Binding a winged helix-turn-helix regulator across its helices and wing

The site on this winged helix-turn-helix transcriptional regulator from Bacillota posed a mixed chemical problem. Its helices presented small hydrophobic side chains among serines, a glutamine and a glutamate, while the strands and loop of its wing presented aromatic rings beside a lysine. A binder had to cover the greasy parts and also satisfy the polar groups it took away from water.

Target sequence: MEHVFIENAKLFKALGDPKRLKIIELLSKGEMCACKILEAFEMSQSTLSHHLKILSDCGLIKGRNEGKWIHYSLNKDNLEKIQQLLEGLNK

The starting point was a helical minibinder of 93 residues: PEEELRRIAAALPTMTEEEREEYARQLVEIVRQDPSPEGMERFLEIFADEMMEMGLEEEEARNYAQVYYHYAKKPDEEKLRKEFKDAAEVLNQ

Predicted complex (target, then binder):
């Protein structure tokens, strides 16, 4: 029980940032490499890497290797968990 | 161009402002002269490998390499210089 609250809190903490919410919205439209994500922001690559790591560590996004490229996408299973959690609280 | 890419990547932690300007121009020219998929893959491999040798985690090193290639190809020398400085700050931690 307590472990579930800790894991869910990590997800909500990761979502509780305007830049990370924007990254999620961008990725809702399809896979993107870091360079394409970076074009949407006034930030450095190291700052973007920080945000991507937070989202990846809690499982909200994942990376797919294609040769030397990394393509980021949403982790739909974990987004569904948040959706189901909120539905349960609201019903 | 392989040796030149390695030299530029290895210089990241110690570049002067003048070197950042010059190396940004060199990257743009290297990519302009060889825009092939093979040239792209070599660029990405060299930069990622050198940055990992200097201590970056693989994912971050590969993201830097992709960002450098992207702005060398656009081109955008100002963004390259800023990203050189950003990498230097990370590497000098």
């Amino acid at each position: 029980m307590e472990h579930v609250f800790i894991e869910n809190a990590k997800l909500f903490k990761a979502l509780g940032d305007p830049k990370r919410l924007k990254i999620i919205e961008l990725l809702s439209k399809g896979e993107m490499c870091a360079c394409k994500i970076l074009e949407a922001f006034e930030m450095s690559q190291s700052t973007l890497s920080h945000h991507l790591k937070i989202l990846s560590d809690c499982g909200l996004i994942k990376g797919r290797n294609e040769g030397k490229w990394i393509h980021y996408s949403l982790n739909k299973d974990n987004l569904e968990k948040i959706q189901q959690l909120l539905e349960g609280l609201n019903k | 161009p392989e040796e030149e890419l390695r030299r530029i990547a290895a210089a990241l932690p110690t570049m002067t402002e003048e070197e950042r300007e010059e190396y940004a121009r060199q990257l743009v020219e290297i990519v302009r002269q060889d825009p092939s998929p093979e040239g792209m893959e070599r660029f990405l491999e060299i930069f990622a490998d050198e940055m990992m040798e200097m201590g970056l985690e693989e994912e971050e090193a590969r993201n830097y390499a992709q960002v450098y290639y992207h702005y060398a190809k656009k081109p955008d020398e100002e963004k390259l210089r800023k990203e050189f400085k950003d990498a230097a700050e990370v590497l000098n931690q």

Nothing was assayed, so every structure and every effect on binding here is a model's prediction. The binder's fourth helix lay across the site, its third met the wing, and its fifth reached the target's Ser44, Gln45 and Ser46. Each design was made from, and compared with, the best one so far, the parent.

The first design combined V67I and E83P, which were predicted to be strongly detrimental to binding. In the parent, Val67 rested against the target's Cys35, Leu38 and Gln45, and Glu83 lay along the target's Ser44 and Gln45, hydrogen-bonding to the Gln45 backbone. The new complex could not be modelled reliably. Proline cannot make that bond and tends to disrupt helices, so it was the likelier culprit, though neither substitution was isolated.

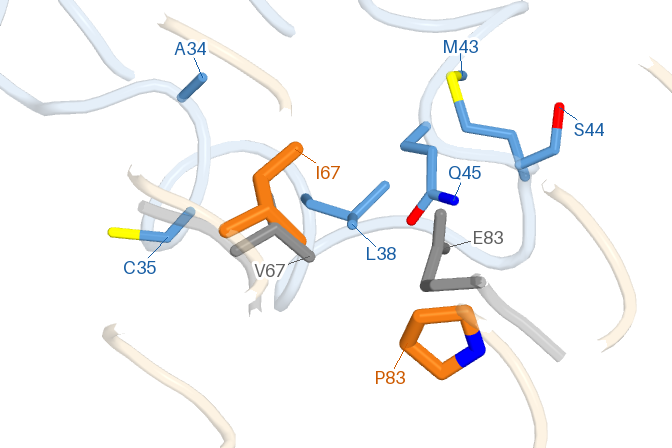
V67I and E83P near the target's Cys35, Leu38, Ser44 and Gln45, with old side chains gray, new ones orange and target residues blue. Each close-up shows one of several predicted models, with close polar atoms joined by dashes; the description keeps to bonds found in a majority of the models.

Carrying N63D and E83M, the binder was impaired in predicted binding. Asp63, in helix 4, preserved the asparagine's contact with the target's Ala34 and its hydrogen bond to Tyr72, but Met83 found no lasting partner. The binder's Val67 shifted from the target's Leu38 toward Ala34. Either the lost glutamate bond or a new charge beside a nonpolar patch could have been costly.

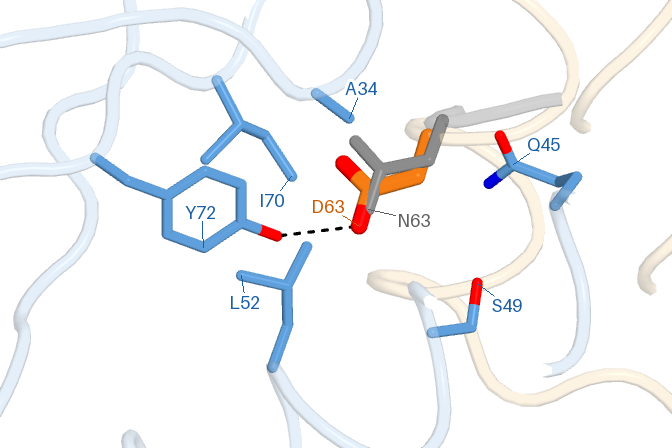
N63D with the target's Ala34, Gln45 and Tyr72.

With A10R and R62A, the complex was expected to form more readily. Position 10, in helix 1, stayed off the interface. Arg62, in helix 4, had hydrogen-bonded to the target's Asn65 and the backbone of Gly67, Lys68 and Trp69, whereas Ala62 simply touched the target's Ile70. The contacts did not explain the gain, which could have come from either substitution, but that network was evidently dispensable. This design became the parent.

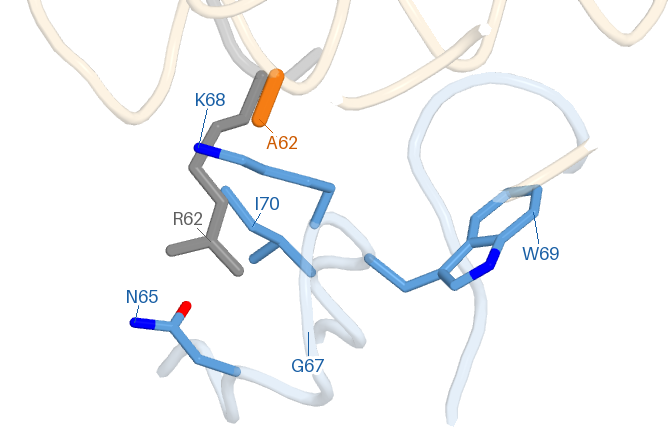
R62A beside the target's Asn65, Gly67, Lys68, Trp69 and Ile70.

The binder was next changed by N63H and Y71M, and what followed was a severe predicted impairment. Asn63 had sat against the target's Ala34 and bonded to Tyr72, while Tyr71, further along helix 4, had only grazed the target's Leu38. No trustworthy binding arrangement emerged. A histidine ring may have fitted poorly in the amide's place, but the methionine could also have been responsible.

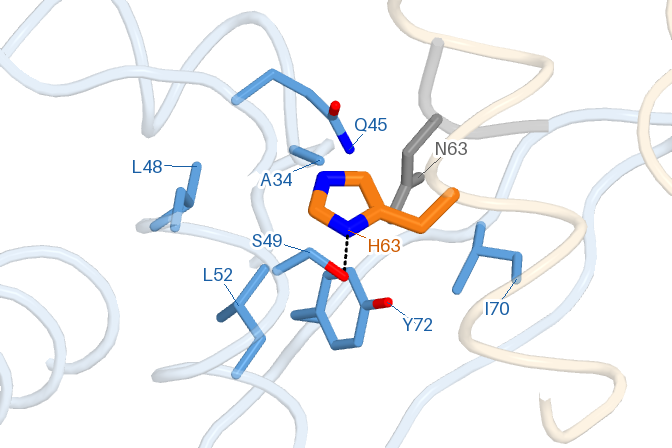
N63H among the target's Ala34, Gln45, Ser49 and Tyr72.

E41R with Q66L was likely to be very harmful to binding. Position 41, in helix 3, had no steady partner before or after. In helix 4, Leu66 gave up the glutamine's hydrogen bond to the target's Lys68 backbone, kept contact with Trp69, and reached Cys33 and Cys35. Added hydrophobic contact was thus no guarantee. The branched side chain may have crowded the site, or Arg41 may have been unwelcome near the wing's lysine.

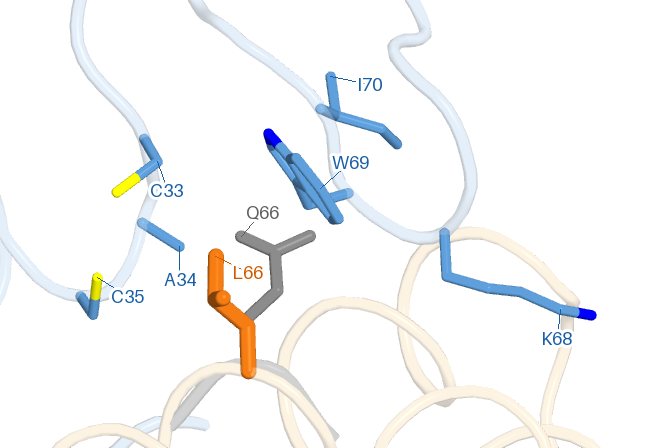
Q66L with the target's Cys33, Cys35, Lys68 and Trp69.

Carrying A62M alone, the binder was essentially unchanged in predicted binding. Methionine kept the alanine's contact with the target's Ile70 and extended to Lys68. The position apparently had room for a longer side chain without rewarding it, and alanine stayed.

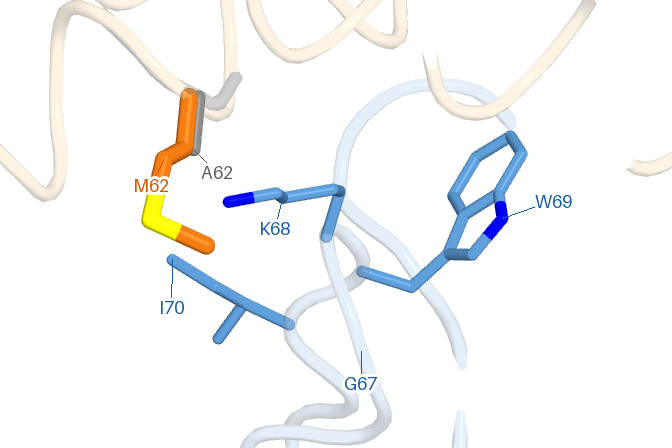
A62M next to the target's Lys68 and Ile70.

With N63G, the complex was predicted to form less readily. Glycine lost both the contact with the target's Ala34 and the hydrogen bond to Tyr72, and only brushed Gln45. This single substitution suggested that the asparagine did real work, although glycine may also have loosened the helix.

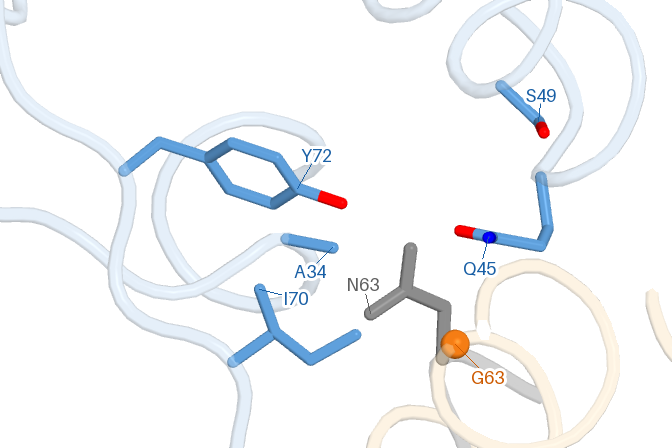
N63G near the target's Ala34, Gln45 and Tyr72.

The substitution Y71F brought an enhancement in predicted binding. Where the tyrosine had skimmed the target's Leu38, the phenylalanine settled against Glu39. The binder's His70 also closed onto Glu39, and its Lys79 gained contact with the target's Leu38 and a hydrogen bond to the Met43 backbone. Removing the hydroxyl seemed to let this end of the interface seat more closely, and Phe71 was carried forward.

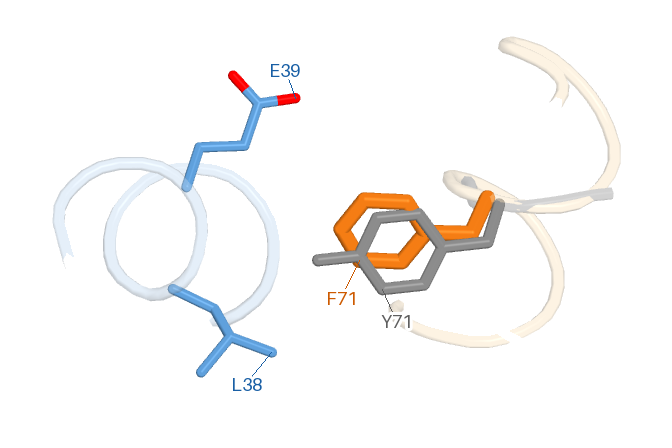
Y71F beside the target's Leu38 and Glu39.

E58R together with Q66A was likely beneficial for binding. Glu58, early in helix 4, had no steady contact, and Arg58 just reached the target's Asn65 and Ile70. Ala66 still touched the target's Trp69 but lost the bond to the Lys68 backbone. That bond was therefore not essential, and bulk became a more plausible explanation for the earlier leucine result. The credit could not be divided, and both substitutions entered the parent.

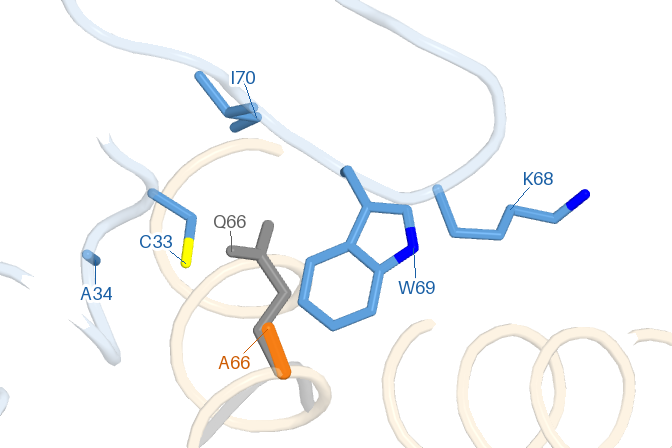
Q66A with the target's Lys68, Trp69 and Ile70.

Carrying E83R, the binder was greatly impaired in predicted binding. Arginine left the target's Ser44 and Gln45 for Leu38. The binder's Asp86 lost its hydrogen bonds to the target's Ser44 and the Ser46 backbone, and the binder's Lys79 lost its bond to Met43. New bonds to the target's Gln45 did not compensate. A carboxylate suits the exposed backbone amides at the start of a target helix, and every replacement of Glu83, whether proline, methionine or arginine, had removed it.

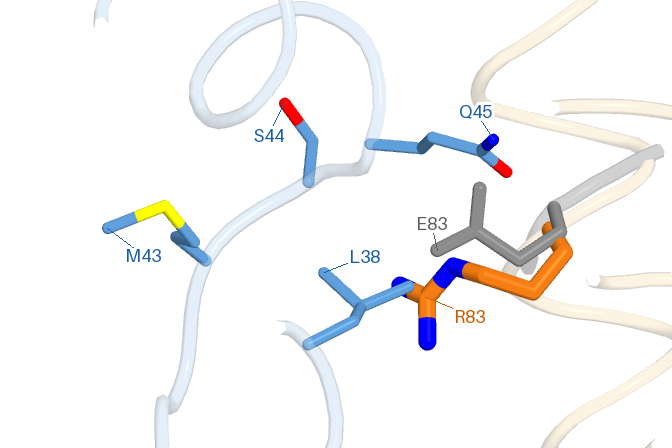
E83R near the target's Leu38, Met43, Ser44 and Gln45.

With V67I and K74S, the complex was expected to form less readily. Ile67 touched the same target residues as valine, Cys35, Leu38 and Gln45, while Ser74, in helix 4, lost the lysine's salt bridge to the target's Glu39. The broken ion pair was the simplest explanation, though a cost from the larger isoleucine could not be excluded.

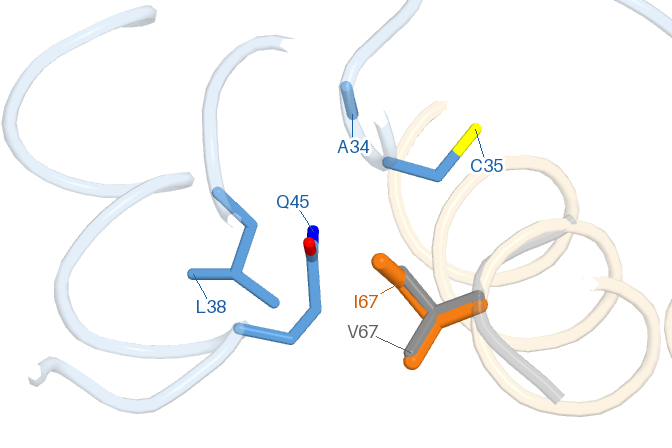
V67I against the target's Ala34, Cys35, Leu38 and Gln45.

The binder was then changed by E19Q, with no net effect on predicted binding. This helix 2 position made no lasting target contact as either acid or amide, so its charge seemed to matter little. The parent was retained.

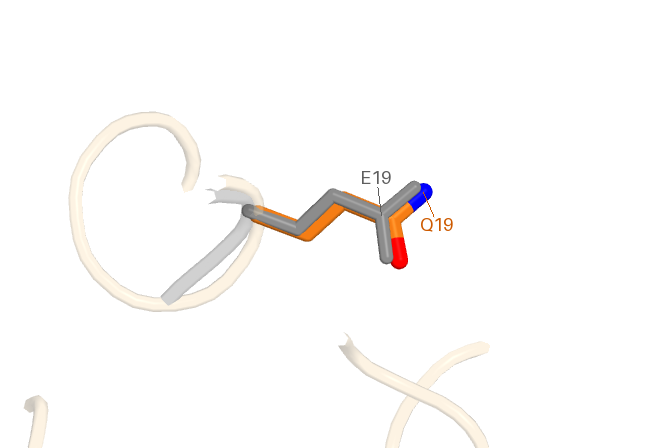
E19Q, with no target residue close enough to be drawn.

Y68F was likely detrimental to binding. Although it lay in helix 4, neither ring had a steady target contact, so the interface offered no explanation. The hydroxyl may have supported the binder's own fold. The same chemical change had helped at position 71, a reminder that its effect depends on the surroundings.

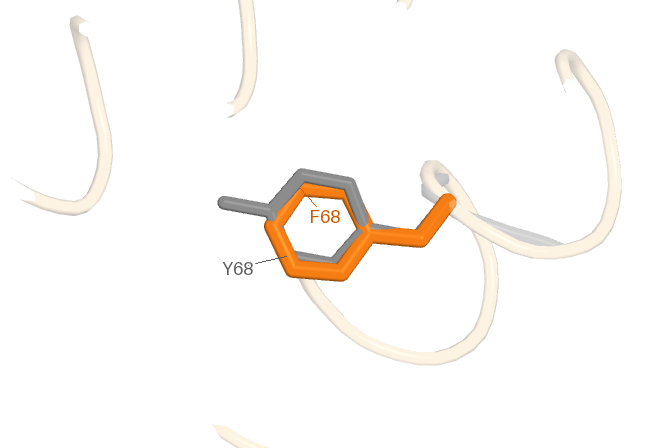
Y68F, with no target residue near enough to show.

Carrying E60D, the binder was improved in predicted binding. Glu60, in helix 4, had only just met the target's Ser49, whereas Asp60 hydrogen-bonded to it. One methylene fewer apparently placed the carboxylate better, with less flexibility to give up. This design became the parent.

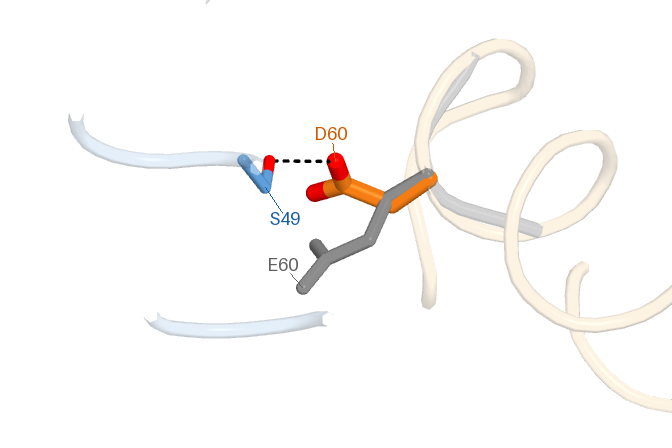
E60D beside the target's Ser49.

With D86E, the complex was predicted to form far less readily. Asp86, in helix 5, had hydrogen-bonded to the target's Ser44 and Ser46 and to the Ser46 backbone. Glu86 merely touched Ser44, and the binder's Phe71 also came away from the target's Glu39. Since the charge was the same, the serines seemed to require the aspartate's exact reach.

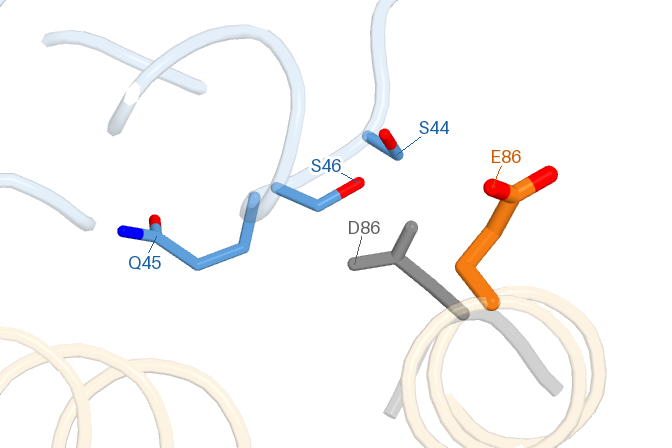
D86E with the target's Ser44, Gln45 and Ser46.

The substitution N63T led to a large predicted impairment. Threonine lay against the target's Gln45, abandoning Ala34 and Tyr72, and the binder's His70, Lys79 and Asp86 each lost some packing. A short, beta-branched side chain probably could not reach the tyrosine and disturbed the seating of the helix. Aspartate had kept the tyrosine bond, but no design replacing Asn63 had matched its parent.

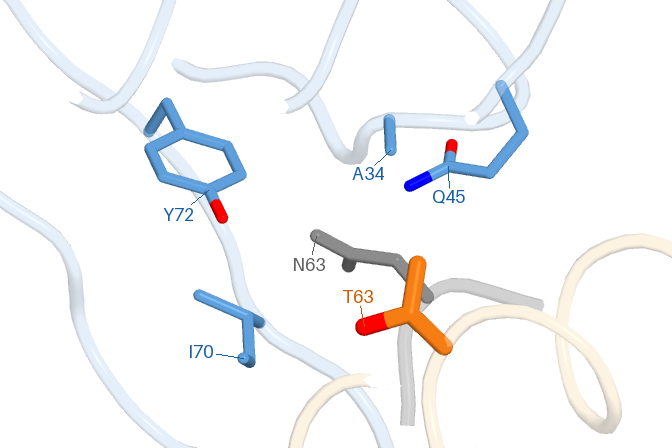
N63T near the target's Ala34, Gln45 and Tyr72.

M40I with L44Y, both in helix 3, was likely to be strongly detrimental to binding. Ile40 still met the target's Trp69, and Tyr44 kept the leucine's contacts with Lys68 and Trp69 while adding a hydrogen bond to the Lys68 backbone. Yet the binder's Glu45 lost the target's Lys68, and its distant Phe71 and Asp86 lost packing too. The altered shapes may have tilted the whole binder, though neither substitution could be blamed alone.

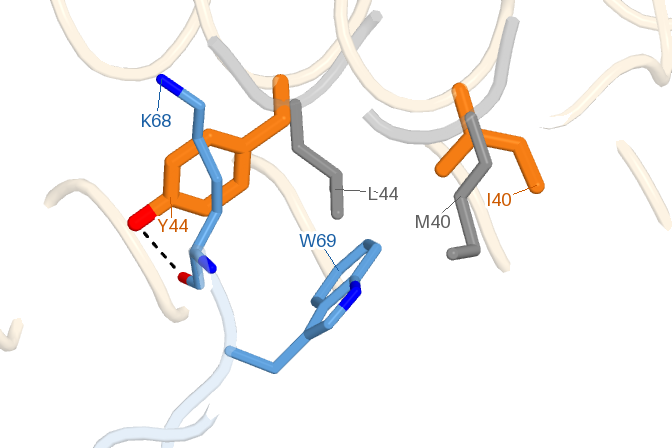
M40I and L44Y against the target's Lys68 and Trp69.

The best design overall was the one that gained E60D, also carrying A10R, E58R, R62A, Q66A and Y71F. Its predicted binding was far better than the start's, and its interface was modelled with confidence. In that model, Arg58 hydrogen-bonded to the target's Asn65, and the binder's Asp49 formed a salt bridge with the target's Lys68.

Its sequence was: PEEELRRIARALPTMTEEEREEYARQLVEIVRQDPSPEGMERFLEIFADEMMEMGLEREDAANYAAVYYHFAKKPDEEKLRKEFKDAAEVLNQ

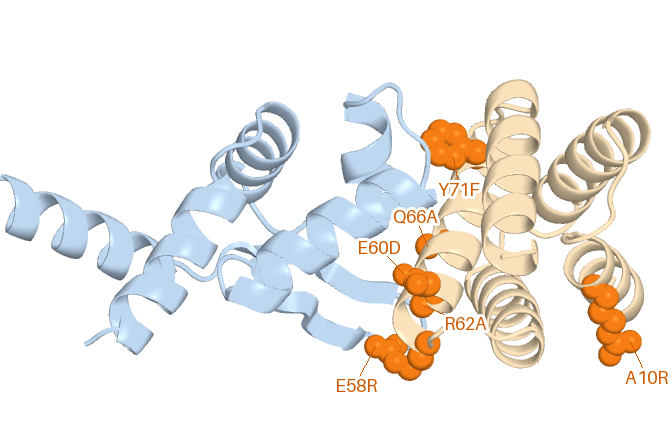
The final complex, with the target pale blue, the binder pale orange and side chains that differ from the start as orange spheres.

So what did this target want? The predictions favored carboxylates of the right length facing its serines and nearby backbone: Glu83 at the target's Gln45, Asp86 at Ser44 and Ser46, and Asp60 at Ser49. In the middle they favored the binder's Asn63, between the target's Ala34 and Tyr72, and a compact hydrophobic Val67 against Cys35 and Leu38. The target's Glu39 was best served by the binder's His70, Phe71 and positively charged Lys74. Along the wing, the favored binder kept Met40 and Leu44 against the target's Trp69, with Arg58 and alanines at 62 and 66, although those three were introduced only in paired substitutions.

The predictions argued against replacing the binder's Asn63 or Glu83, lengthening Asp86, or removing the hydroxyl of its Tyr68, and more tentatively against bulkier side chains at its positions 44 and 66. An added contact was no reason to keep a substitution when it unseated the rest of the interface.